# Side-chain replacements in an antibody Fv directed at a STAS-domain protein

The target was a putative NTP-binding protein from Chromatiaceae that contains a STAS domain. Its site was a largely helical surface on which hydrophobic side chains lay alongside charged ones.

Target sequence: MSAGKKKSAQNSVLTLGGELTIYTVTETLSRLRAYLKEHDSCELDLAGVTEIDSAGLQLLLWTRRTAAEQGARFHLAARSDAVAEVLAILQLEPVFDDGSATRAVEDPA

Starting Fv: VH: QVQLQQSGPRLVRPSQTLSLTCAISGDSITNIDSTWSWIRQSPSRGLEWLGRTLYVVLWINDYAVSVKSRITVNPDTSRNQFTLQLNSVTPEDTALYYCARTLYDDGSNSRYLDDYWGQGTLVTVSS VL: QSALTQPASVSGSPGQSITISCTGTSSVNLSRNRVNWYQQHPDKAPKVLLYEVSKRPSGVSSRFSGSKSGNTASLTISGLQAEDQADYHCSSRTKTFEMVFGGGTKLTVL

Modelled complex:
């Protein structure tokens, strides 16, 4: 991916755009894993996400869980209407809301 | 009641491949909340995590740096099991090998990490 | 060697409190990372004792408590009992998705 979209490794927000779906899952996972290895906190900007399906959502949940395991804060810095709609339909806003910026995460059961 | 049943040879010759299998009952290897790991223990090294496999839309594998060039952990969904393959073994690979489910994630309201460990397989690497 | 440093052994008498430390090394900085503790009796697999520094799974006595200050996590066992004689391991997860363990601490109940 383009190296020019980030300011610095410690405080960079990861921007994901376009489809967050089964068709992009391999590339998206690769970006998320690289990001988690290089940063002390996980901030995702999803304002440019035009479509999200269950695979995309599972990647977001995996990212939140993985950040917590590493002791990193997880934060959705922005979300598109597509993302917001899916979170609302599934009642997952509390899981991703910045207002609960504590490291409290859901039991995965 | 999750159970992990290990199988595989207990004696392996140097330079050969150590291969162990962990069969899972009471849970699915594709359970998104579960991580399937291989851990070994020896008097000289203590507990040593070797690697894991887990399913999130895709299979994710992570390996300890110390064995990364020699290890593969393979899930098998049709048999609900996962295997350890460790290539080019030496006597330093002699250890008690465990497979384990580690249900440890973000945990605020999660219970304890409800680990289930296999019975252990003592593998000796010797001529 | 071990990614996390623990004392090789500690001892205590029944009824006393003891503390086992777990300190990060150059490869693992515990100031940010979650820390788990495992209890291992002879000839048995390790069992999770504490997770996320201080949380107890169901069935684990409140005599076991955990804390973390900077790069050092601590397991405290109060009201020491003969059954507490075991090996204790700390663990953490690295930013490269590795699980790492301390060298283990043998607790002897006198």
């Amino acid at each position: 991916m383009s190296a020019g979209k980030k300011k610095s490794a410690q405080n960079s927000v990861l921007t994901l755009g376009g489809e967050l779906t089964i068709y992009t899952v391999t590339e998206t996972l690769s970006r998320l894993r690289a990001y988690l290895k290089e940063h002390d906190s996980c901030e995702l900007d999803l304002a440019g996400v035009t479509e999200i399906d269950s695979a995309g959502l599972q990647l977001l949940l995996w990212t939140r869980r993985t950040a917590a395991e590493q002791g990193a804060r997880f934060h959705l810095a922005a979300r598109s209407d597509a993302v917001a709609e899916v979170l609302a339909i599934l009642q997952l806003e509390p899981v991703f809301d910045d207002g609960s910026a504590t490291r409290a995460v859901e039991d995965p059961a | 009641q999750v159970q992990l049943q290990q199988s595989g040879p207990r004696l392996v010759r140097p330079s050969q491949t150590l291969s162990l299998t962990c069969a899972i009952s009471g849970d699915s290897i594709t359970n998104i909340d579960s991580t399937w790991s291989w851990i070994r223990q020896s008097p000289s090294r203590g507990l040593e995590w070797l690697g894991r496999t887990l399913y999130v839309v895709l299979w994710i594998n992570d390996y300890a740096v110390s064995v990364k060039s020699r290890i593969t952990v393979n899930p098998d969904t049709s048999r609900n099991q996962f295997t350890l393959q460790l290539n080019s073994v030496t006597p330093e690979d002699t250890a008690l090998y465990y497979c384990a489910r580690t249900l440890y994630d973000d945990g605020s309201n999660s219970r304890y990490l409800d680990d289930y460990w296999g019975q252990g397989t003592l593998v000796t690497v010797s001529s | 060697q071990s990614a996390l440093t623990q004392p090789a052994s500690v001892s205590g008498s029944p009824g006393q409190s003891i503390t086992i430390s777990c300190t990060g090394t150059s490869s693992v900085n515990l100031s940010r990372n979650r820390v788990n503790w495992y209890q291992q009796h002879p000839d048995k697999a390790p069992k999770v004792l504490l997770y996320e520094v201080s949380k107890r799974p169901s069935g684990v006595s409140s005599r076991f408590s955990g804390s973390k200050s900077g790069n050092t996590a601590s397991l405290t066992i109060s009201g020491l009992q003969a059954e507490d004689q075991a090996d204790y391991h700390c663990s953490s997860r690295t930013k490269t998705f590795e699980m790492v363990f301390g060298g283990g601490t043998k607790l002897t109940v006198l």

All structures were predicted and all outcomes computed from the modelled interface; none was measured. Residues were numbered sequentially along each chain, and binder residues are marked VH or VL.

In the starting model, VH Val56, Val57, Leu58 and Ile60 of CDR-H2 covered a patch that included target Val25, Leu29 and Trp62. VL Phe97 lay against target Arg33, Leu36, Lys37, Thr66 and Gln70, and both chains formed salt bridges with the target. Each trial was built on, and compared with, the best design so far, termed the incumbent.

## VH Asn61→Tyr and VH Asp106→Tyr

Combining VH Asn61→Tyr with VH Asp106→Tyr gave a large predicted loss, and the starting design remained the incumbent. VH Asn61 had only grazed target Arg33, whereas VH Asp106 in CDR-H3 had formed a salt bridge with target Arg64. The variant could not be placed reliably, so the effects of lost charge and added bulk could not be judged.

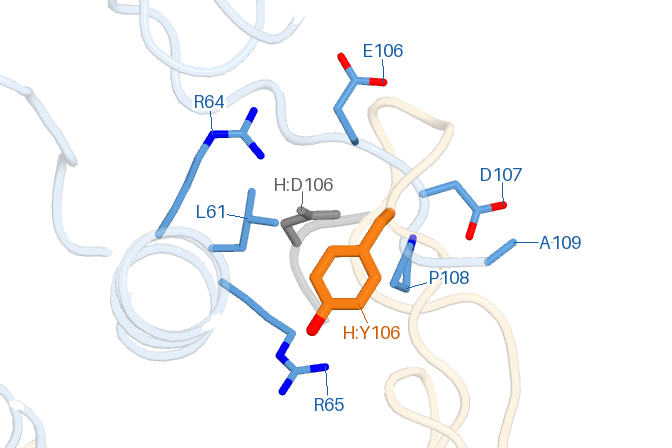
VH Asp106→Tyr is overlaid on the earlier pose near target Leu61, Arg64 and Arg65, with the old side chain gray, the new one orange and target residues blue. Only one of the repeated predictions is pictured each time, with dashes for its possible hydrogen bonds; the description keeps to bonds found in a majority of the models.

## VL Asn33→Gly and VL Arg93→Phe

With VL Asn33→Gly and VL Arg93→Phe, the design ranked far higher and became the incumbent. VL position 33 in CDR-L1 stayed peripheral. In CDR-L3, the phenylalanine kept the arginine's packing against target Glu69 but gave up its salt bridge. The pose shifted, and VH Arg52 paired with that glutamate instead, although VH Arg111 approached the like-charged target Arg64. Aromatic packing with the charge compensated elsewhere may explain the gain, but neither replacement was tested alone.

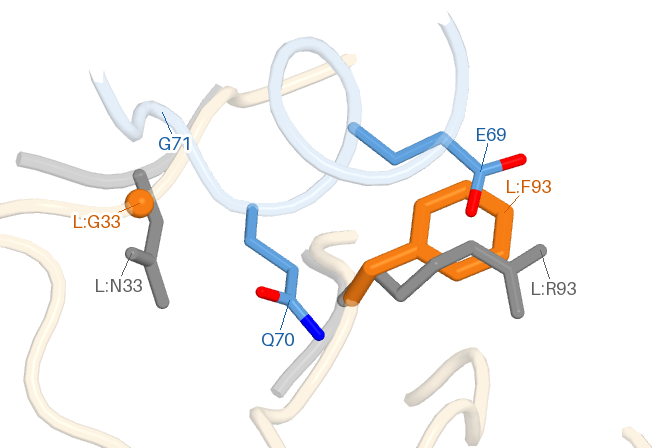
VL Arg93→Phe and VL Asn33→Gly are shown with target Glu69, Gln70 and Gly71.

## VH Tyr104→Glu and VL Phe97→Asp

The pair VH Tyr104→Glu and VL Phe97→Asp was predicted to be strongly deleterious and was dropped. VH Tyr104 in CDR-H3 had rested on target Arg65, and VL Phe97 in CDR-L3 on target Arg33, Leu36, Lys37 and Thr66. In the shifted pose, both new carboxylates lay near target Glu69. Repulsion and lost packing probably outweighed the aspartate's new hydrogen bond to target Gln70.

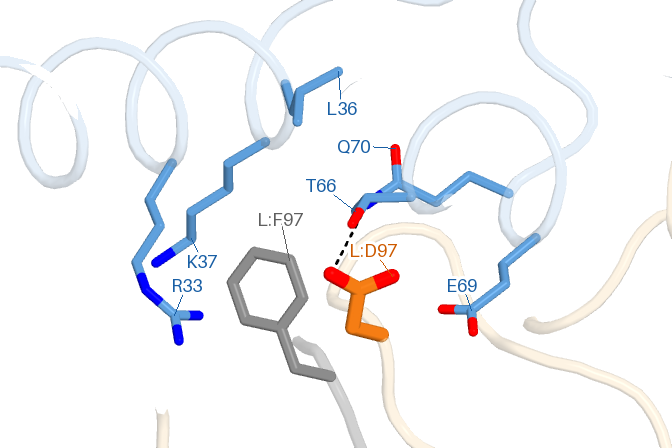
VL Phe97→Asp appears among target Arg33, Leu36, Lys37, Thr66, Glu69 and Gln70.

## VH Leu54→Gln and VL Phe97→Leu

Introducing VH Leu54→Gln and VL Phe97→Leu produced a large predicted loss, so the incumbent stood. In CDR-H2, the glutamine turned a marginal contact with target Trp62 into a hydrogen bond. VL Leu97, however, packed only against target Thr66 and Gln70, and the binder moved, losing salt bridges to target Glu69 and Arg64. Leucine, though hydrophobic, may have lacked the reach and flat face of the ring.

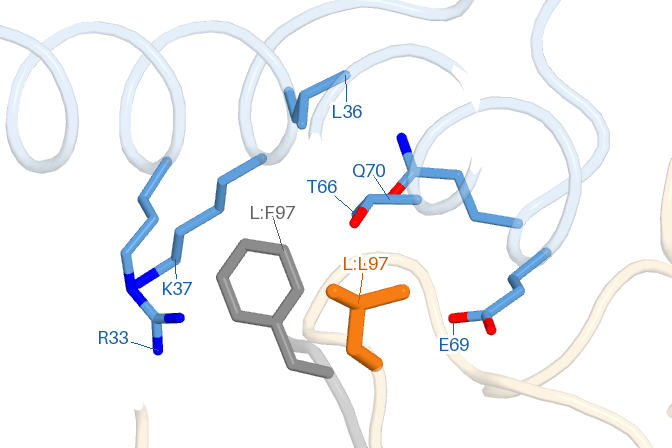
VL Phe97→Leu is drawn with target Arg33, Leu36, Lys37, Thr66 and Gln70.

## VH Ile32→Tyr and VH Tyr104→Asp

Together, VH Ile32→Tyr and VH Tyr104→Asp were predicted to be about neutral and were not retained. VH position 32 in CDR-H1 kept its hydrogen bond to target Arg65, which it made through its backbone. VH Asp104 preserved the packing on that arginine and added a salt bridge, but sat near the acidic target Glu69. These effects may have cancelled in a shifted pose that also separated VH Asp106 from target Arg64.

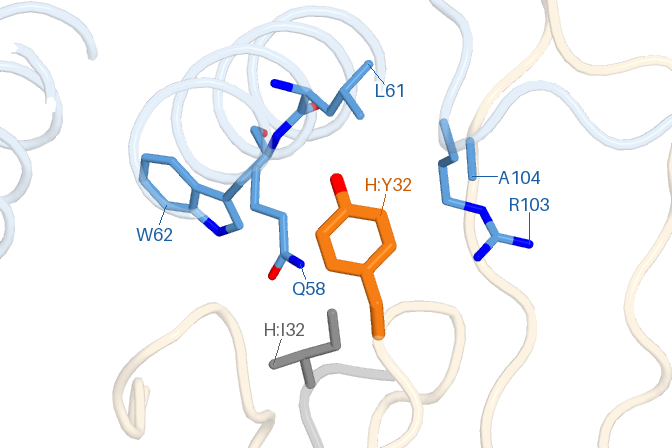
VH Ile32→Tyr is shown beside target Gln58, Leu61 and Trp62.

## VH Leu58→Gly and VL Phe97→Leu

The variant carrying VH Leu58→Gly and VL Phe97→Leu ranked far lower and was discarded. VH Leu58 had covered target Val25 and Leu29, which glycine has no side chain to do, and VL Phe97 had reached target Leu36 and its neighbours. No dependable pose emerged, plausibly because two hydrophobic contacts had been trimmed at once.

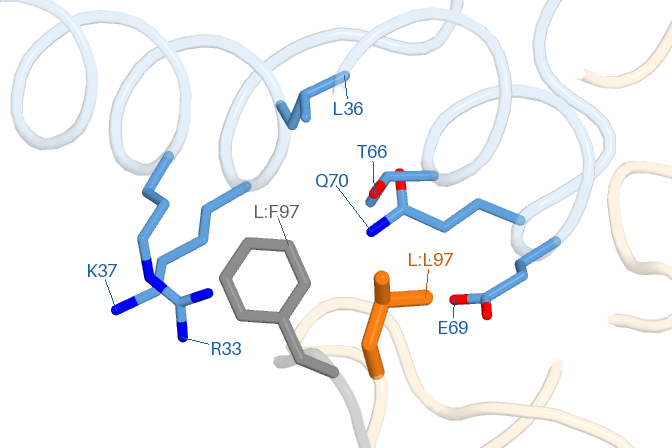
VL Phe97→Leu is superposed on the earlier pose, with target Arg33, Leu36, Lys37 and Thr66.

## VH Asp33→Trp and VH Ser108→Asp

The replacements VH Asp33→Trp and VH Ser108→Asp left the ranking essentially unchanged, and the incumbent was kept. In CDR-H1, a faint contact with target Arg65 gave way to tryptophan packing on target Leu61, while VH position 108 in CDR-H3 remained at the margin. As the pose adjusted, VH Tyr104 and Ser110 gained hydrogen bonds to target Glu69 and Arg64, respectively, but VH Asp106 lost its salt bridge. The new contacts apparently did no more than replace the old.

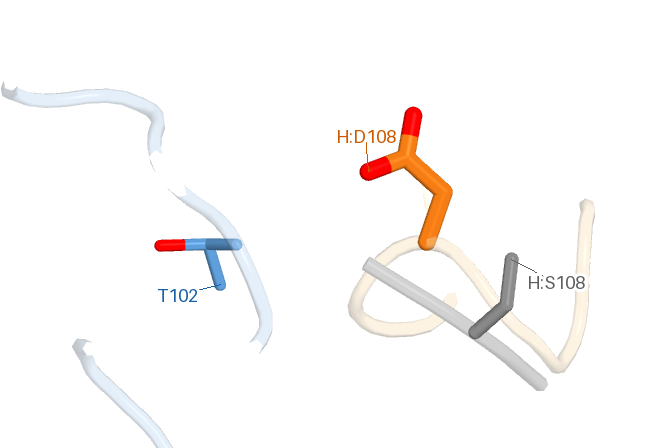
VH Ser108→Asp is shown with target Thr102, the old binder laid onto the new pose.

## VL Ser54→Gly and VL Phe97→Leu

Pairing VL Ser54→Gly with VL Phe97→Leu was predicted to be highly deleterious, and neither was carried forward. VL Ser54 in CDR-L2 had merely brushed the target's C-terminus, and glycine made no lasting contact. VL Leu97 packed against target Thr66 alone, and the altered pose brought VH Lys68 near target Lys37, another positive charge. Three large losses now shared this leucine, which implicated the missing ring without isolating it.

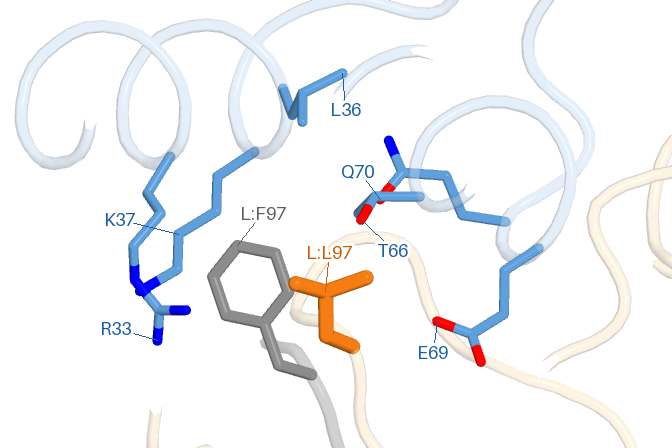
VL Phe97→Leu is seen alongside target Arg33, Leu36, Lys37 and Thr66.

## VH Ile32→Thr and VH Gly107→Ser

Combining VH Ile32→Thr with VH Gly107→Ser gave a predicted gain, and both entered the incumbent. The smaller, more polar threonine maintained the backbone hydrogen bond to target Arg65. The serine in CDR-H3 just reached target Val95, where glycine had made no consistent contact. Next to it, VH Asp106 switched its salt bridge from target Arg64 to Arg65. The loop may have settled more favorably, but the contacts did not clearly explain the gain.

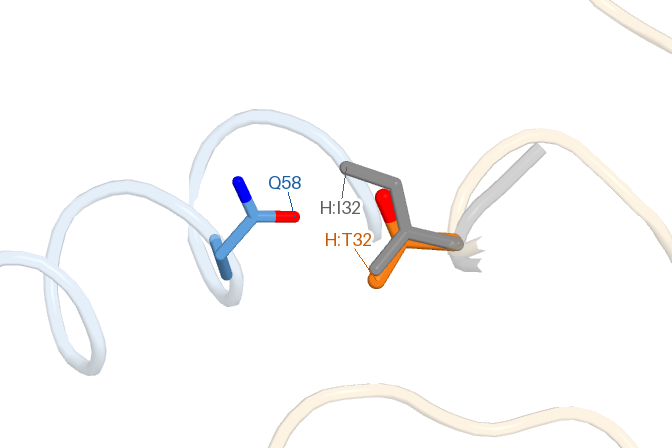
VH Ile32→Thr is drawn next to target Gln58.

## VH Leu54→Trp and VH Ile60→Trp

With VH Leu54→Trp and VH Ile60→Trp, the design ranked far below the incumbent and was set aside. VH Ile60 had fitted against target Leu29 and Trp62, while VH Leu54 had lightly touched target Trp62 and Arg65. The variant's placement was uncertain; two indole rings may have been too bulky for this part of CDR-H2.

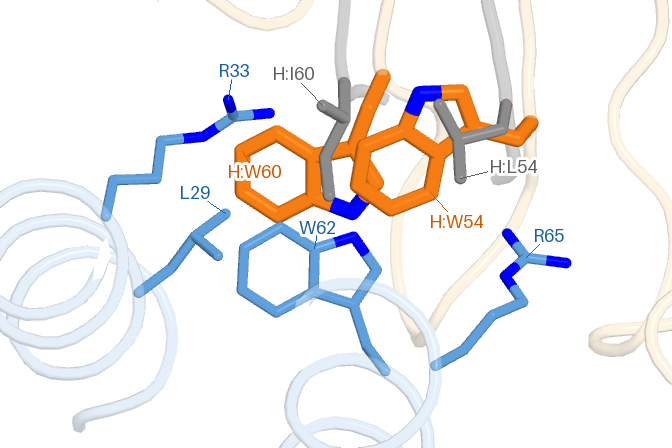
VH Ile60→Trp and VH Leu54→Trp appear with target Leu29, Arg33, Trp62 and Arg65.

## VH Thr32→Val and VH Leu58→Tyr

The trial of VH Thr32→Val and VH Leu58→Tyr ended in a large predicted loss, leaving the incumbent in place. Valine retained the backbone bond to target Arg65. The tyrosine still met target Val25 but exchanged target Leu29 for Thr26, and the pose shifted. Because VH position 32 had already accommodated the similar isoleucine, poorer hydrophobic fit at VH position 58 was the likelier cause.

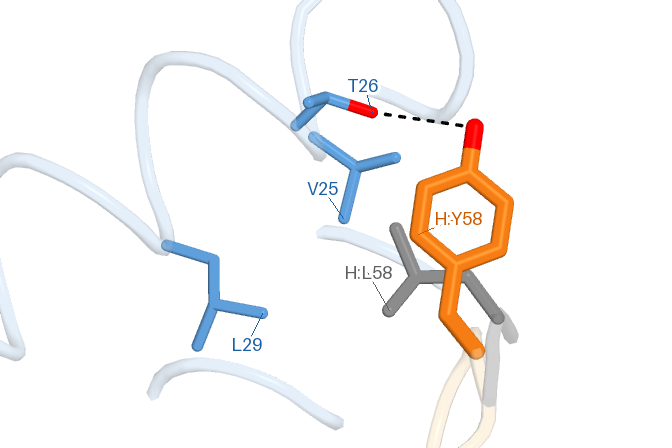
VH Leu58→Tyr is shown against target Val25, Thr26 and Leu29.

## VH Ile60→Phe and VL Phe93→Lys

Together, VH Ile60→Phe and VL Phe93→Lys were predicted to be severely deleterious and were rejected. They removed the branched side chain lying on target Leu29 and Trp62 and the ring lying on target Glu69. Lysine could in principle pair with that glutamate, but the prediction yielded no trustworthy pose, and either replacement could have been responsible.

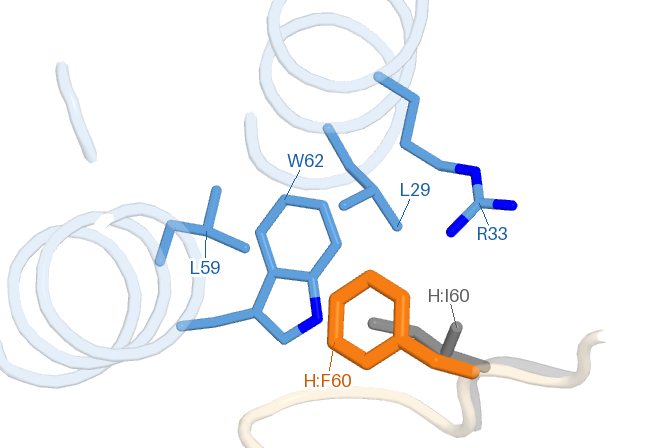
VH Ile60→Phe is overlaid on the earlier pose near target Leu29, Arg33, Leu59 and Trp62.

## VH Ile60→Gln and VH Asn61→Glu

The variant with VH Ile60→Gln and VH Asn61→Glu ranked much lower and was not adopted. The binder took a different pose, in which the glutamine hydrogen-bonded to target Gln58 instead of covering target Leu29 and Trp62. The glutamate found no stable partner, although the asparagine had lain near target Arg33. A polar amide was probably a poor substitute on this hydrophobic patch.

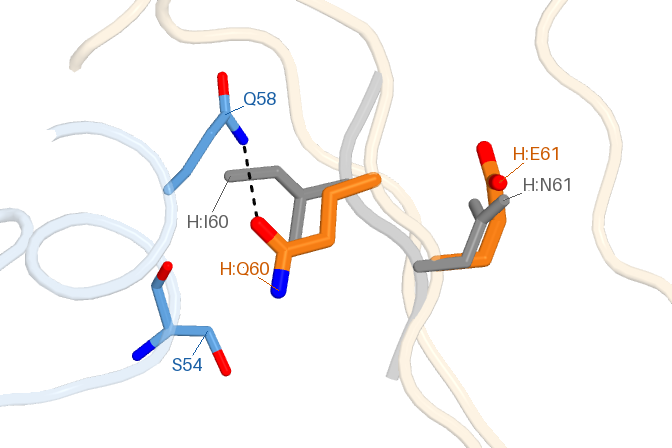
VH Ile60→Gln and VH Asn61→Glu are drawn with target Ser54 and Gln58, the old binder laid onto the new pose.

## VH Asp114→Phe and VL Arg34→Ile

The pair VH Asp114→Phe and VL Arg34→Ile was predicted to be beneficial and was carried forward. In CDR-L1, the arginine had packed against target Ala68 and Gly71, whereas isoleucine lay on target Glu69 and Gly71. VH Asp106 also gained packing on target Leu61. A compact nonpolar side chain may have suited this helix end. VH position 114 in CDR-H3 made no persistent target contact before or after, though an indirect contribution remained possible.

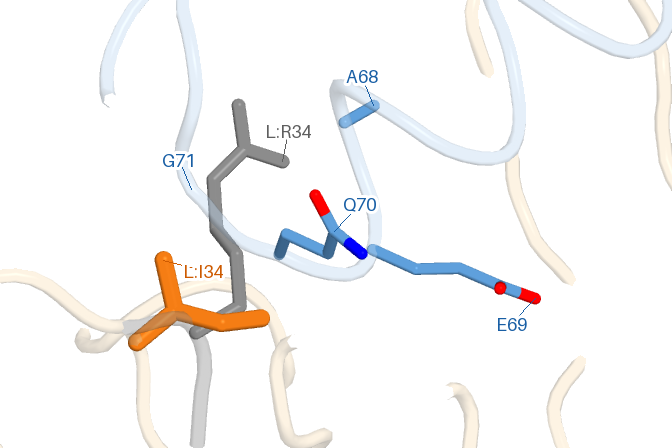
VL Arg34→Ile is shown with target Ala68, Glu69, Gln70 and Gly71.

## The combined replacements

The last incumbent was the best design overall, ranking far above the start with a confidently predicted interface. It carried Ile32→Thr, Gly107→Ser and Asp114→Phe in VH, and Asn33→Gly, Arg34→Ile and Arg93→Phe in VL.

Final Fv: VH: QVQLQQSGPRLVRPSQTLSLTCAISGDSITNTDSTWSWIRQSPSRGLEWLGRTLYVVLWINDYAVSVKSRITVNPDTSRNQFTLQLNSVTPEDTALYYCARTLYDDSSNSRYLFDYWGQGTLVTVSS VL: QSALTQPASVSGSPGQSITISCTGTSSVNLSRGIVNWYQQHPDKAPKVLLYEVSKRPSGVSSRFSGSKSGNTASLTISGLQAEDQADYHCSSFTKTFEMVFGGGTKLTVL

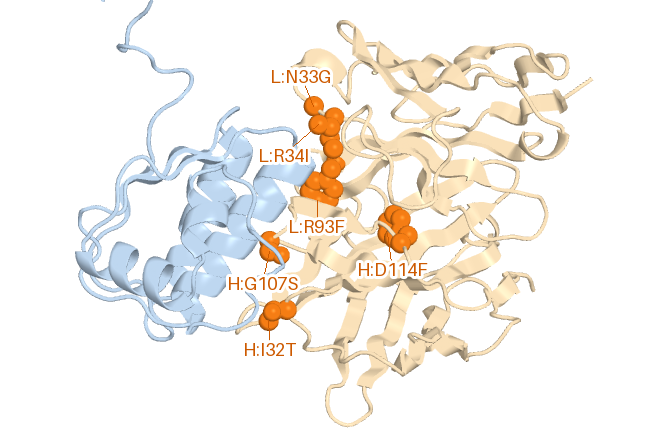
The whole final complex is shown with the target pale blue, the binder pale orange and the side chains that differ from the start as orange spheres.

## What the predictions favored

The predictions favored preserving two hydrophobic anchors. One was the aliphatic stretch of CDR-H2, especially VH Leu58 and Ile60, over target Val25, Leu29 and Trp62. The other was the aromatic VL Phe97 against target Arg33, Leu36, Lys37 and Thr66. Around target Glu69, they favored nonpolar packing from VL Phe93 and Ile34, with VH Arg52 supplying the countercharge and VH Tyr104 a hydrogen bond. Acidic residues suited the target's arginines: VH Asp33 and Asp106 paired with target Arg65, which also bonded to the backbone of VH Thr32, and VH Asp62 paired with target Arg33.

Because replacements came in pairs, each positional preference remained an inference. Within that limit, the predictions argued against glycine or tyrosine at VH position 58, aromatic or polar residues at VH position 60, and leucine or aspartate at VL position 97. New hydrogen bonds did not rescue any variant that had surrendered packing at either anchor.